# Replacements in a minibinder against a phage portal protein

The target is a phage portal protein from Bacillaceae, possibly a single domain of it.

Target sequence: MLRIELLNEKGEKVVYEQDFVSGRKVREALALQDEMDKNENLSEAERLDKMVTFVASVFSDKKVTMDSIYDGTDSRKLMRTIVGIMDIIMGNEEEGLKEVALKAQG

Starting binder sequence: NSKDNGKIATLLFQFFQTPKYKELKAEYLKLMLLAKSEKEKEKIRKKYSKKMKKALKDKFPDIEDEEFLNRMLAIVMAVLQDYVELLQ

Predicted structure:
């Protein structure tokens, strides 16, 4: 369900999808949160780099990297993109939401 | 302005794990998927933008910068809009 759209070096839009996110990645996200909560010495850039690096690591395609996210994401969409992916990783179950929507319709 | 992006990402990651965010998210998505007109959707967006801002203030009472809070809120509501589009 994870999806990221990046402009490549040729200016083409490429979509990367990731169906599987391991429990190890969830554990890594929790560890990252703990690190960022406890370490008041991290700069704004360091915090963002850690988040973007982690987001990139969730995708199996090696073309998704910290650099390709920074370079290929519209600056106005960067925050919603990385924050949205983190929300999904932390177990906001899309399948449960679809089930709720279907029941409400019918 | 991007100078606060690291702090905003950190705080929103904390906020997304709160029961209140999860409650408001589920309510918002359900209502948006059931809404039958753009007029209804706009009323839901306005109602839940206010509720979400209150939830942000309740979680982070030490944040006094209103523009910072509004930026956090805009990102949250944008994330929710992306969910609405994905589920349709």
């Amino acid at each position: 369900m994870l999806r990221i759209e990046l402009l490549n070096e040729k200016g083409e839009k490429v979509v990367y999808e990731q169906d599987f996110v391991s429990g190890r990645k969830v554990r890594e996200a929790l560890a990252l949160q703990d690190e960022m909560d406890k370490n008041e010495n991290l700069s704004e850039a360091e915090r963002l780099d850690k988040m973007v690096t982690f987001v990139a690591s969730v995708f199996s395609d090696k073309k998704v990297t910290m650099d390709s996210i920074y370079d290929g994401t519209d600056s106005r969409k960067l925050m919603r993109t990385i924050v949205g992916i983190m929300d999904i990783i932390m177990g906001n179950e899309e399948e449960g939401l679809k089930e709720v929507a279907l029941k409400a319709q019918g | 302005n991007s100078k606060d992006n690291g702090k905003i990402a950190t705080l929103l990651f904390q906020f997304f794990q709160t029961p209140k965010y999860k409650e408001l998210k589920a309510e918002y998505l359900k209502l948006m998927l059931l809404a039958k007109s753009e007029k209804e959707k706009e009323k839901i967006r306005k109602k839940y933008s206010k509720k979400m801002k209150k939830a942000l203030k309740d979680k982070f009472p030490d944040i006094e910068d209103e523009e910072f809070l509004n930026r956090m809120l805009a990102i949250v509501m944008a994330v929710l809009q992306d969910y609405v589009e994905l589920l349709q």

All structures here are modeled, so every effect on binding is a prediction rather than a measurement.

## Aspartate 4 to histidine, threonine 10 to glutamine

What happens when we change the binder's aspartate 4 to histidine in the opening loop and threonine 10 to glutamine in helix 1? Predicted binding is improved, and this mutant becomes the working design.

His4 removes a negative charge near the target's Glu44. Gln10 keeps threonine's hydrogen bond to target Arg47 and reaches farther, bonding to Asp37 and lying against Met36. Less repulsion and longer reach may both contribute, but we cannot separate them.

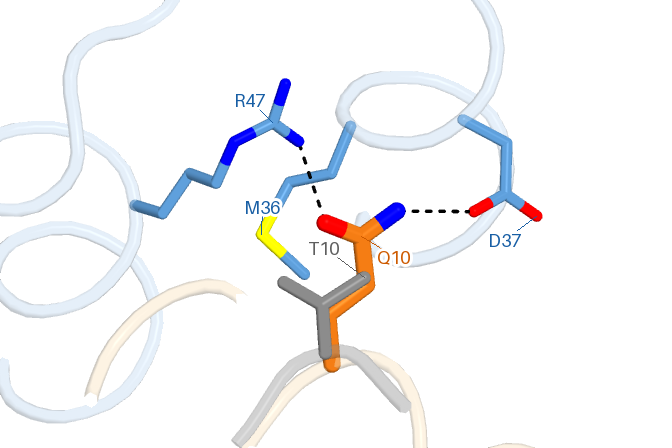
Threonine 10 to glutamine, with the old side chain gray, the new one orange, and target Met36, Asp37 and Arg47 blue. Only one of the repeated predictions is pictured each time, with dashes for its possible hydrogen bonds; the text follows the consensus of the predictions, so the two can differ.

## Phenylalanine 13 to leucine

Does changing phenylalanine 13 to leucine in helix 1 matter? Predicted binding is essentially unchanged, and Phe13 stays.

The ring spreads across target Ala29, Gln33, Met51, Met86 and Met90. Leucine retains Gln33 and Met86 and adds a backbone hydrogen bond to Gln33. Apparently this largely nonpolar patch need not be fully covered.

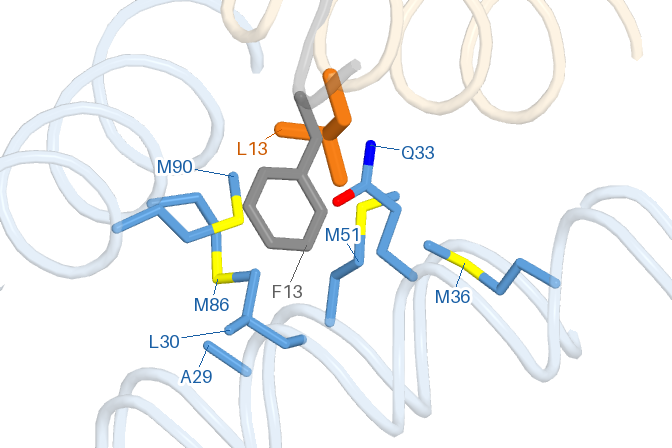
Phenylalanine 13 to leucine, among target residues including Ala29, Gln33, Met51, Met86 and Met90.

## Leucine 12 to tryptophan

What about leucine 12 to tryptophan, next door? This mutant is predicted to bind far more weakly and is set aside.

Either side chain rests on target Val83. Elsewhere, binder Phe16 gains contact with target Met86, while binder Ala78 loses a backbone hydrogen bond to target Arg80. The bulky ring may disturb how the helices sit, though these shifts hardly explain so large a loss.

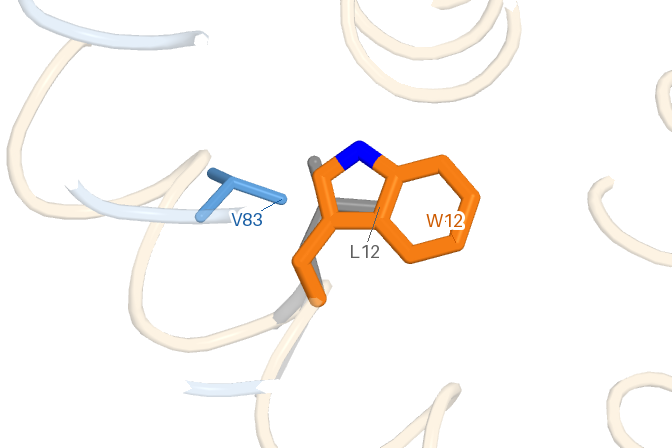
Leucine 12 to tryptophan, beside target Val83.

## Histidine 4 to arginine

Back in the opening loop, what would you expect from histidine 4 to arginine? Predicted binding stays about the same, so we keep His4.

Histidine only grazes target Glu44, whereas arginine settles against it without forming a salt bridge. An opposite charge nearby does not guarantee a gain.

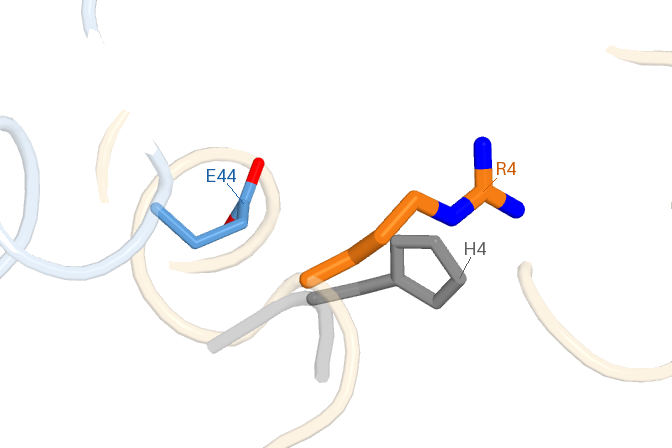
Histidine 4 to arginine, beside target Glu44.

## Tyrosine 83 to leucine

How does helix 4 take tyrosine 83 to leucine? The replacement is computed to be roughly neutral and is not adopted.

Tyrosine hydrogen-bonds to target Asp87 and the backbone of Gly84, and leans on Asp87 and Ile88. Leucine preserves only the Ile88 contact, suggesting that those hydrogen bonds bring little net benefit.

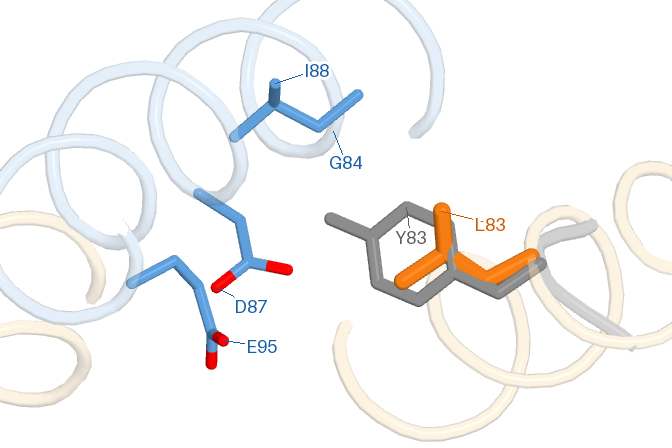
Tyrosine 83 to leucine, with target Gly84, Asp87, Ile88 and Glu95.

## Glycine 6 to serine, tyrosine 83 to leucine

And if tyrosine 83 to leucine comes with glycine 6 to serine, early in helix 1? Predicted binding is sharply reduced, and neither is kept.

Leu83 behaves as before. Ser6 presses against target Arg47, the backbone hydrogen bonds from binder positions 6 and 7 to target Glu44 disappear, and binder Ile8 leaves target Met79. Since Leu83 alone is neutral, serine is the likely cause. Glycine, having no side chain, probably lets the helix approach closely enough for its backbone to bond.

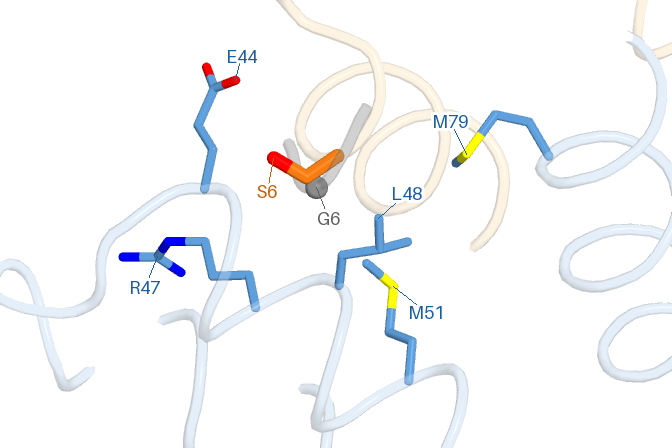
Glycine 6 to serine, with target Glu44, Arg47, Leu48, Met51 and Met79.

## Glutamine 10 to valine

Which way does glutamine 10 to valine move things in helix 1? It is expected to hurt binding, so Gln10 remains.

Valine still meets target Met36 but cannot make glutamine's hydrogen bonds to Asp37 and Arg47. This short, branched side chain seems to offer nothing in exchange.

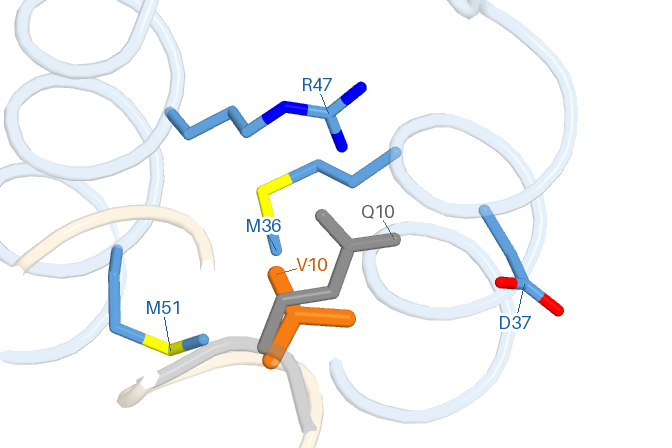
Glutamine 10 to valine, with target Met36, Asp37, Arg47 and Met51.

## Tyrosine 83 to arginine

Returning to helix 4, what does tyrosine 83 to arginine do? The mutant is predicted to bind more tightly and becomes the working design.

Like leucine, arginine keeps contact with target Ile88 and gives up tyrosine's hydrogen bonds. It also forms a salt bridge with target Glu94. That comparison points to the charge pair as the likely benefit: arginine supplies both a nonpolar stem and a positive tip.

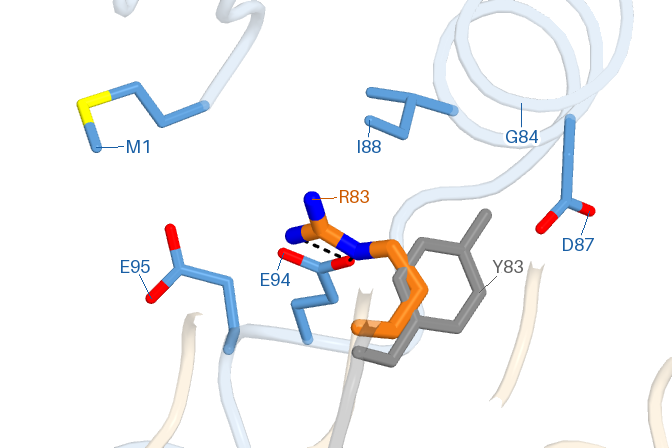
Tyrosine 83 to arginine, among target residues including Gly84, Asp87, Ile88 and Glu94.

## Asparagine 5 to leucine, lysine 25 to tyrosine

How do asparagine 5 to leucine in helix 1 and lysine 25 to tyrosine in helix 2 fare together? The pair is computed to be strongly unfavorable and is dropped.

Leu5 preserves asparagine's contacts with target Glu44 and Met79. Tyr25, however, forfeits lysine's salt bridges to target Asp87 and Glu93, and merely brushes Asp87 and Asn92. The lost charge is a plausible cause, although neither replacement is tested alone.

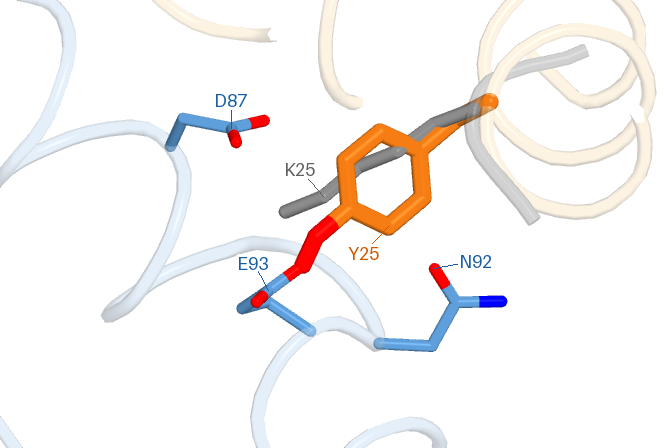
Lysine 25 to tyrosine, with target Asp87, Asn92 and Glu93.

## Glutamine 14 to lysine, valine 79 to alanine, leucine 86 to glutamine

What if glutamine 14 to lysine in helix 1 joins valine 79 to alanine and leucine 86 to glutamine in helix 4? Together they are predicted to boost binding, and all enter the working design.

Lys14 turns a hydrogen bond with target Asp37 into a salt bridge. Ala79 largely gives up valine's packing against target Arg80, Val83, Gly84 and Asp87. Gln86 rests on target Arg3, which leucine scarcely reaches. The salt bridge is an appealing explanation, but the credit belongs to the set.

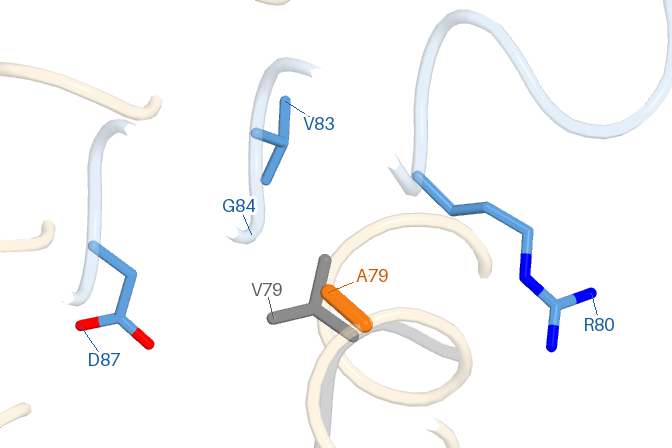
Valine 79 to alanine, with target Arg80, Val83, Gly84 and Asp87.

## Phenylalanine 16 to leucine

What follows from phenylalanine 16 to leucine, late in helix 1? Predicted binding hardly moves, and Phe16 stays.

Leucine maintains the packing on target Val83 and Asp87, adding contact with Met86 and a backbone hydrogen bond to Asn92. A nonpolar side chain seems sufficient here, aromatic or not.

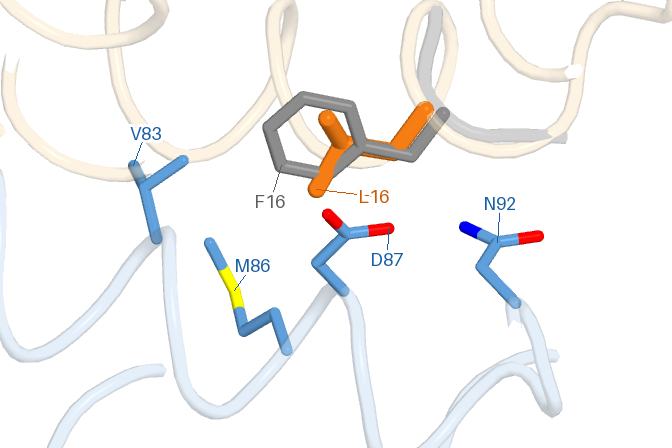
Phenylalanine 16 to leucine, with target Val83, Met86, Asp87 and Asn92.

## Asparagine 5 to aspartate

Would asparagine 5 to aspartate, at the start of helix 1, make a difference? Predicted binding is effectively unchanged, so Asn5 remains.

Both residues touch target Met79 and make a backbone hydrogen bond to Glu44. That bond may depend little on which side chain is present.

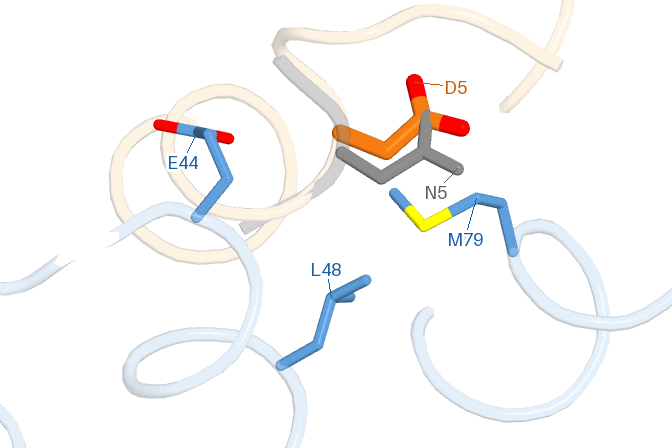
Asparagine 5 to aspartate, with target Glu44, Leu48 and Met79.

## Glutamate 85 to asparagine

What do you make of glutamate 85 to asparagine in helix 4? It is expected neither to help nor to hurt, and is left out. Neither residue has a lasting contact with the target, which fits the result.

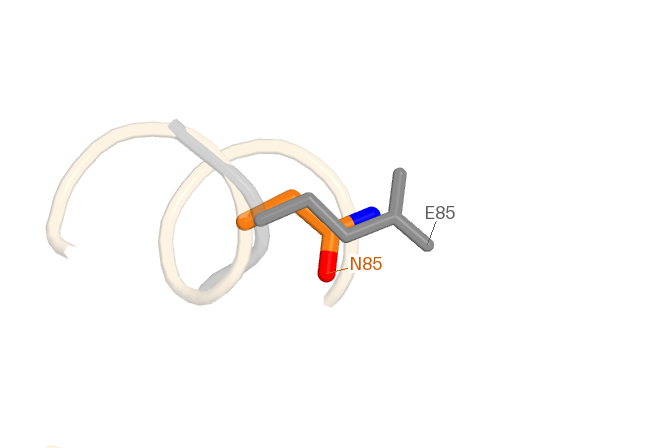
Glutamate 85 to asparagine, with no target residue near enough to draw.

## Glycine 6 to glutamine, glutamine 10 to arginine, leucine 87 to methionine

Where do glycine 6 to glutamine and glutamine 10 to arginine in helix 1, plus leucine 87 to methionine in helix 4, take us? They are predicted to diminish binding greatly, and none is kept.

Gln6 lies against target Glu44 and Arg47, and binder positions 5 through 7 lose their backbone hydrogen bonds to Glu44. Arg10 gains a salt bridge to target Asp37 but puts positive charge beside Arg47. Met87 touches target Leu97, as leucine does. The lost backbone bonds echo the Ser6 mutant and suggest crowding, though repulsion may also contribute.

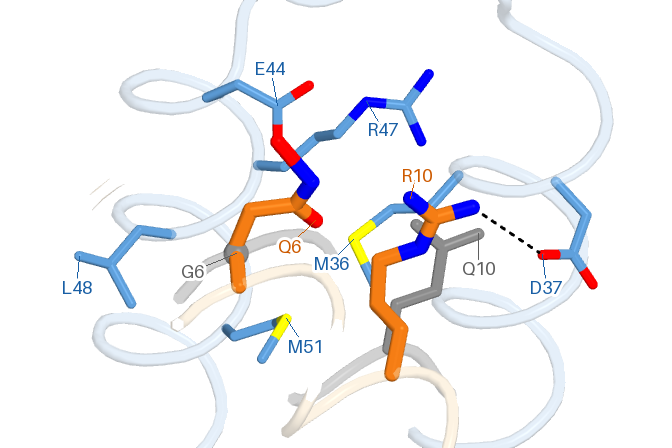
Glutamine 10 to arginine and glycine 6 to glutamine, among target residues including Met36, Asp37, Glu44 and Arg47.

## Asparagine 1 to serine, asparagine 5 to aspartate

Does asparagine 5 to aspartate behave differently alongside asparagine 1 to serine in the opening loop? The pair is computed to be about neutral, and the working design stands.

Binder position 1 has no stable target contact either way, and Asp5 again preserves the interactions with target Glu44 and Met79.

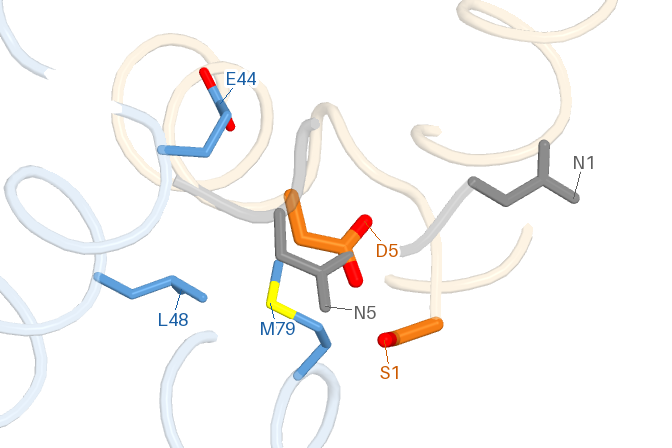
Asparagine 5 to aspartate and asparagine 1 to serine, with target Glu44, Leu48 and Met79.

## Glutamine 10 to leucine, phenylalanine 13 to asparagine, lysine 30 to isoleucine

What is your guess for glutamine 10 to leucine and phenylalanine 13 to asparagine in helix 1, with lysine 30 to isoleucine in helix 2? Predicted binding is about unchanged, and none carries forward.

Leu10 trades glutamine's hydrogen bonds for packing across target Gln33, Met36 and Met51. Asn13 loses target Ala29 and Met51 but hydrogen-bonds to Gln33 and still meets Met86 and Met90. Binder position 30 remains peripheral. Leucine may recover through wider packing what valine at position 10 cannot, although the accompanying replacements blur the comparison.

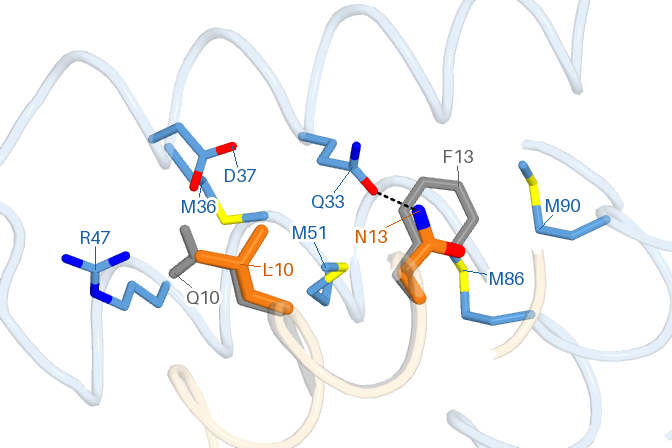
Phenylalanine 13 to asparagine and glutamine 10 to leucine, among target residues including Gln33, Met36, Met51, Met86 and Met90.

## Phenylalanine 16 to leucine, lysine 47 to glutamate

How about pairing phenylalanine 16 to leucine with lysine 47 to glutamate in helix 3? This mutant is predicted to bind about as tightly as the working design, which we retain.

Leu16 again covers target Val83, Met86 and Asp87. Binder position 47 makes no persistent target contact with either charge, so the reversal probably matters little.

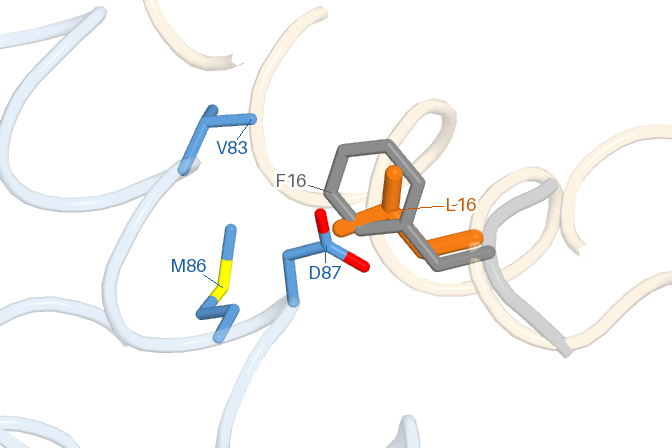
Phenylalanine 16 to leucine, with target Val83, Met86 and Asp87.

## Leucine 87 to phenylalanine

What comes of leucine 87 to phenylalanine, near the end of helix 4? Predicted binding is much the same, and Leu87 stays.

The ring keeps leucine's contact with target Leu97 and extends to Lys98, but the extra packing apparently adds little.

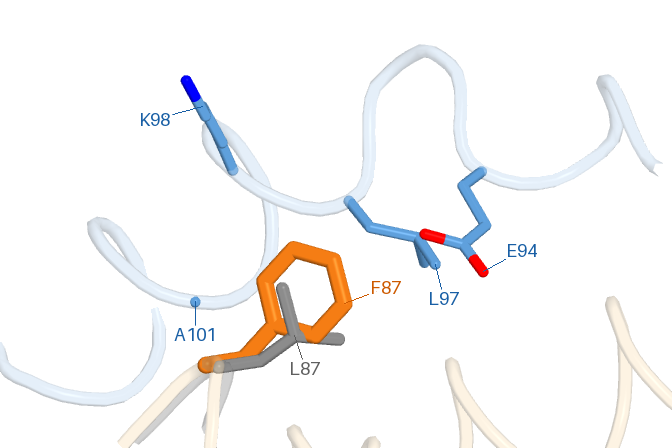
Leucine 87 to phenylalanine, with target Glu94, Leu97, Lys98 and Ala101.

## The resulting design and what the target wants

The best design overall carries aspartate 4 to histidine, threonine 10 to glutamine, glutamine 14 to lysine, valine 79 to alanine, tyrosine 83 to arginine and leucine 86 to glutamine. It is predicted to bind far more tightly than the starting binder, and its interface is modeled with confidence.

Final binder sequence: NSKHNGKIAQLLFKFFQTPKYKELKAEYLKLMLLAKSEKEKEKIRKKYSKKMKKALKDKFPDIEDEEFLNRMLAIVMAALQDRVEQLQ

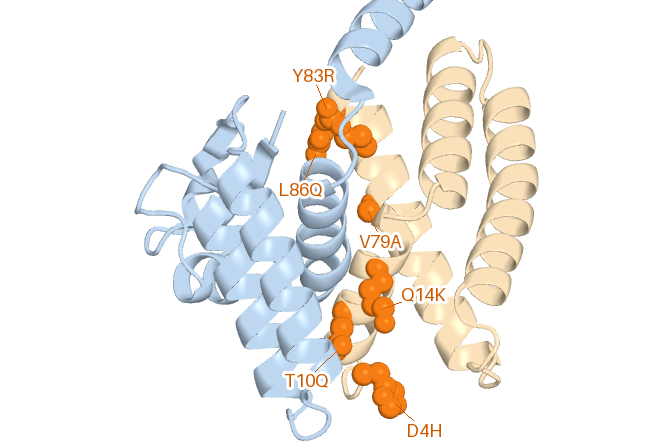
The whole final complex, with the target pale blue, the binder pale orange, and side chains that differ from the start as orange spheres.

The predictions favor a binder whose helix 1 begins close against target Glu44, with glycine at position 6 and its backbone hydrogen bonds intact. At binder position 10 they favor glutamine, which reaches target Met36, Asp37 and Arg47, over valine. They also favor positive side chains facing the target's acidic ones: binder Arg83 at Glu94 most clearly and, on evidence from combined replacements, binder Lys14 at Asp37 and Lys25 at Asp87.

Nonpolar packing comes from binder Ile8, Leu12, Phe13, Phe16 and Ile75 over target Met79, Val83 and nearby methionines, and from binder Leu29, Leu33 and Leu87 around target Leu97. Positions 13 and 16 each accept leucine. The predictions argue against tryptophan at binder position 12 and, less directly, against adding a side chain at 6 or removing the positive charge at 25.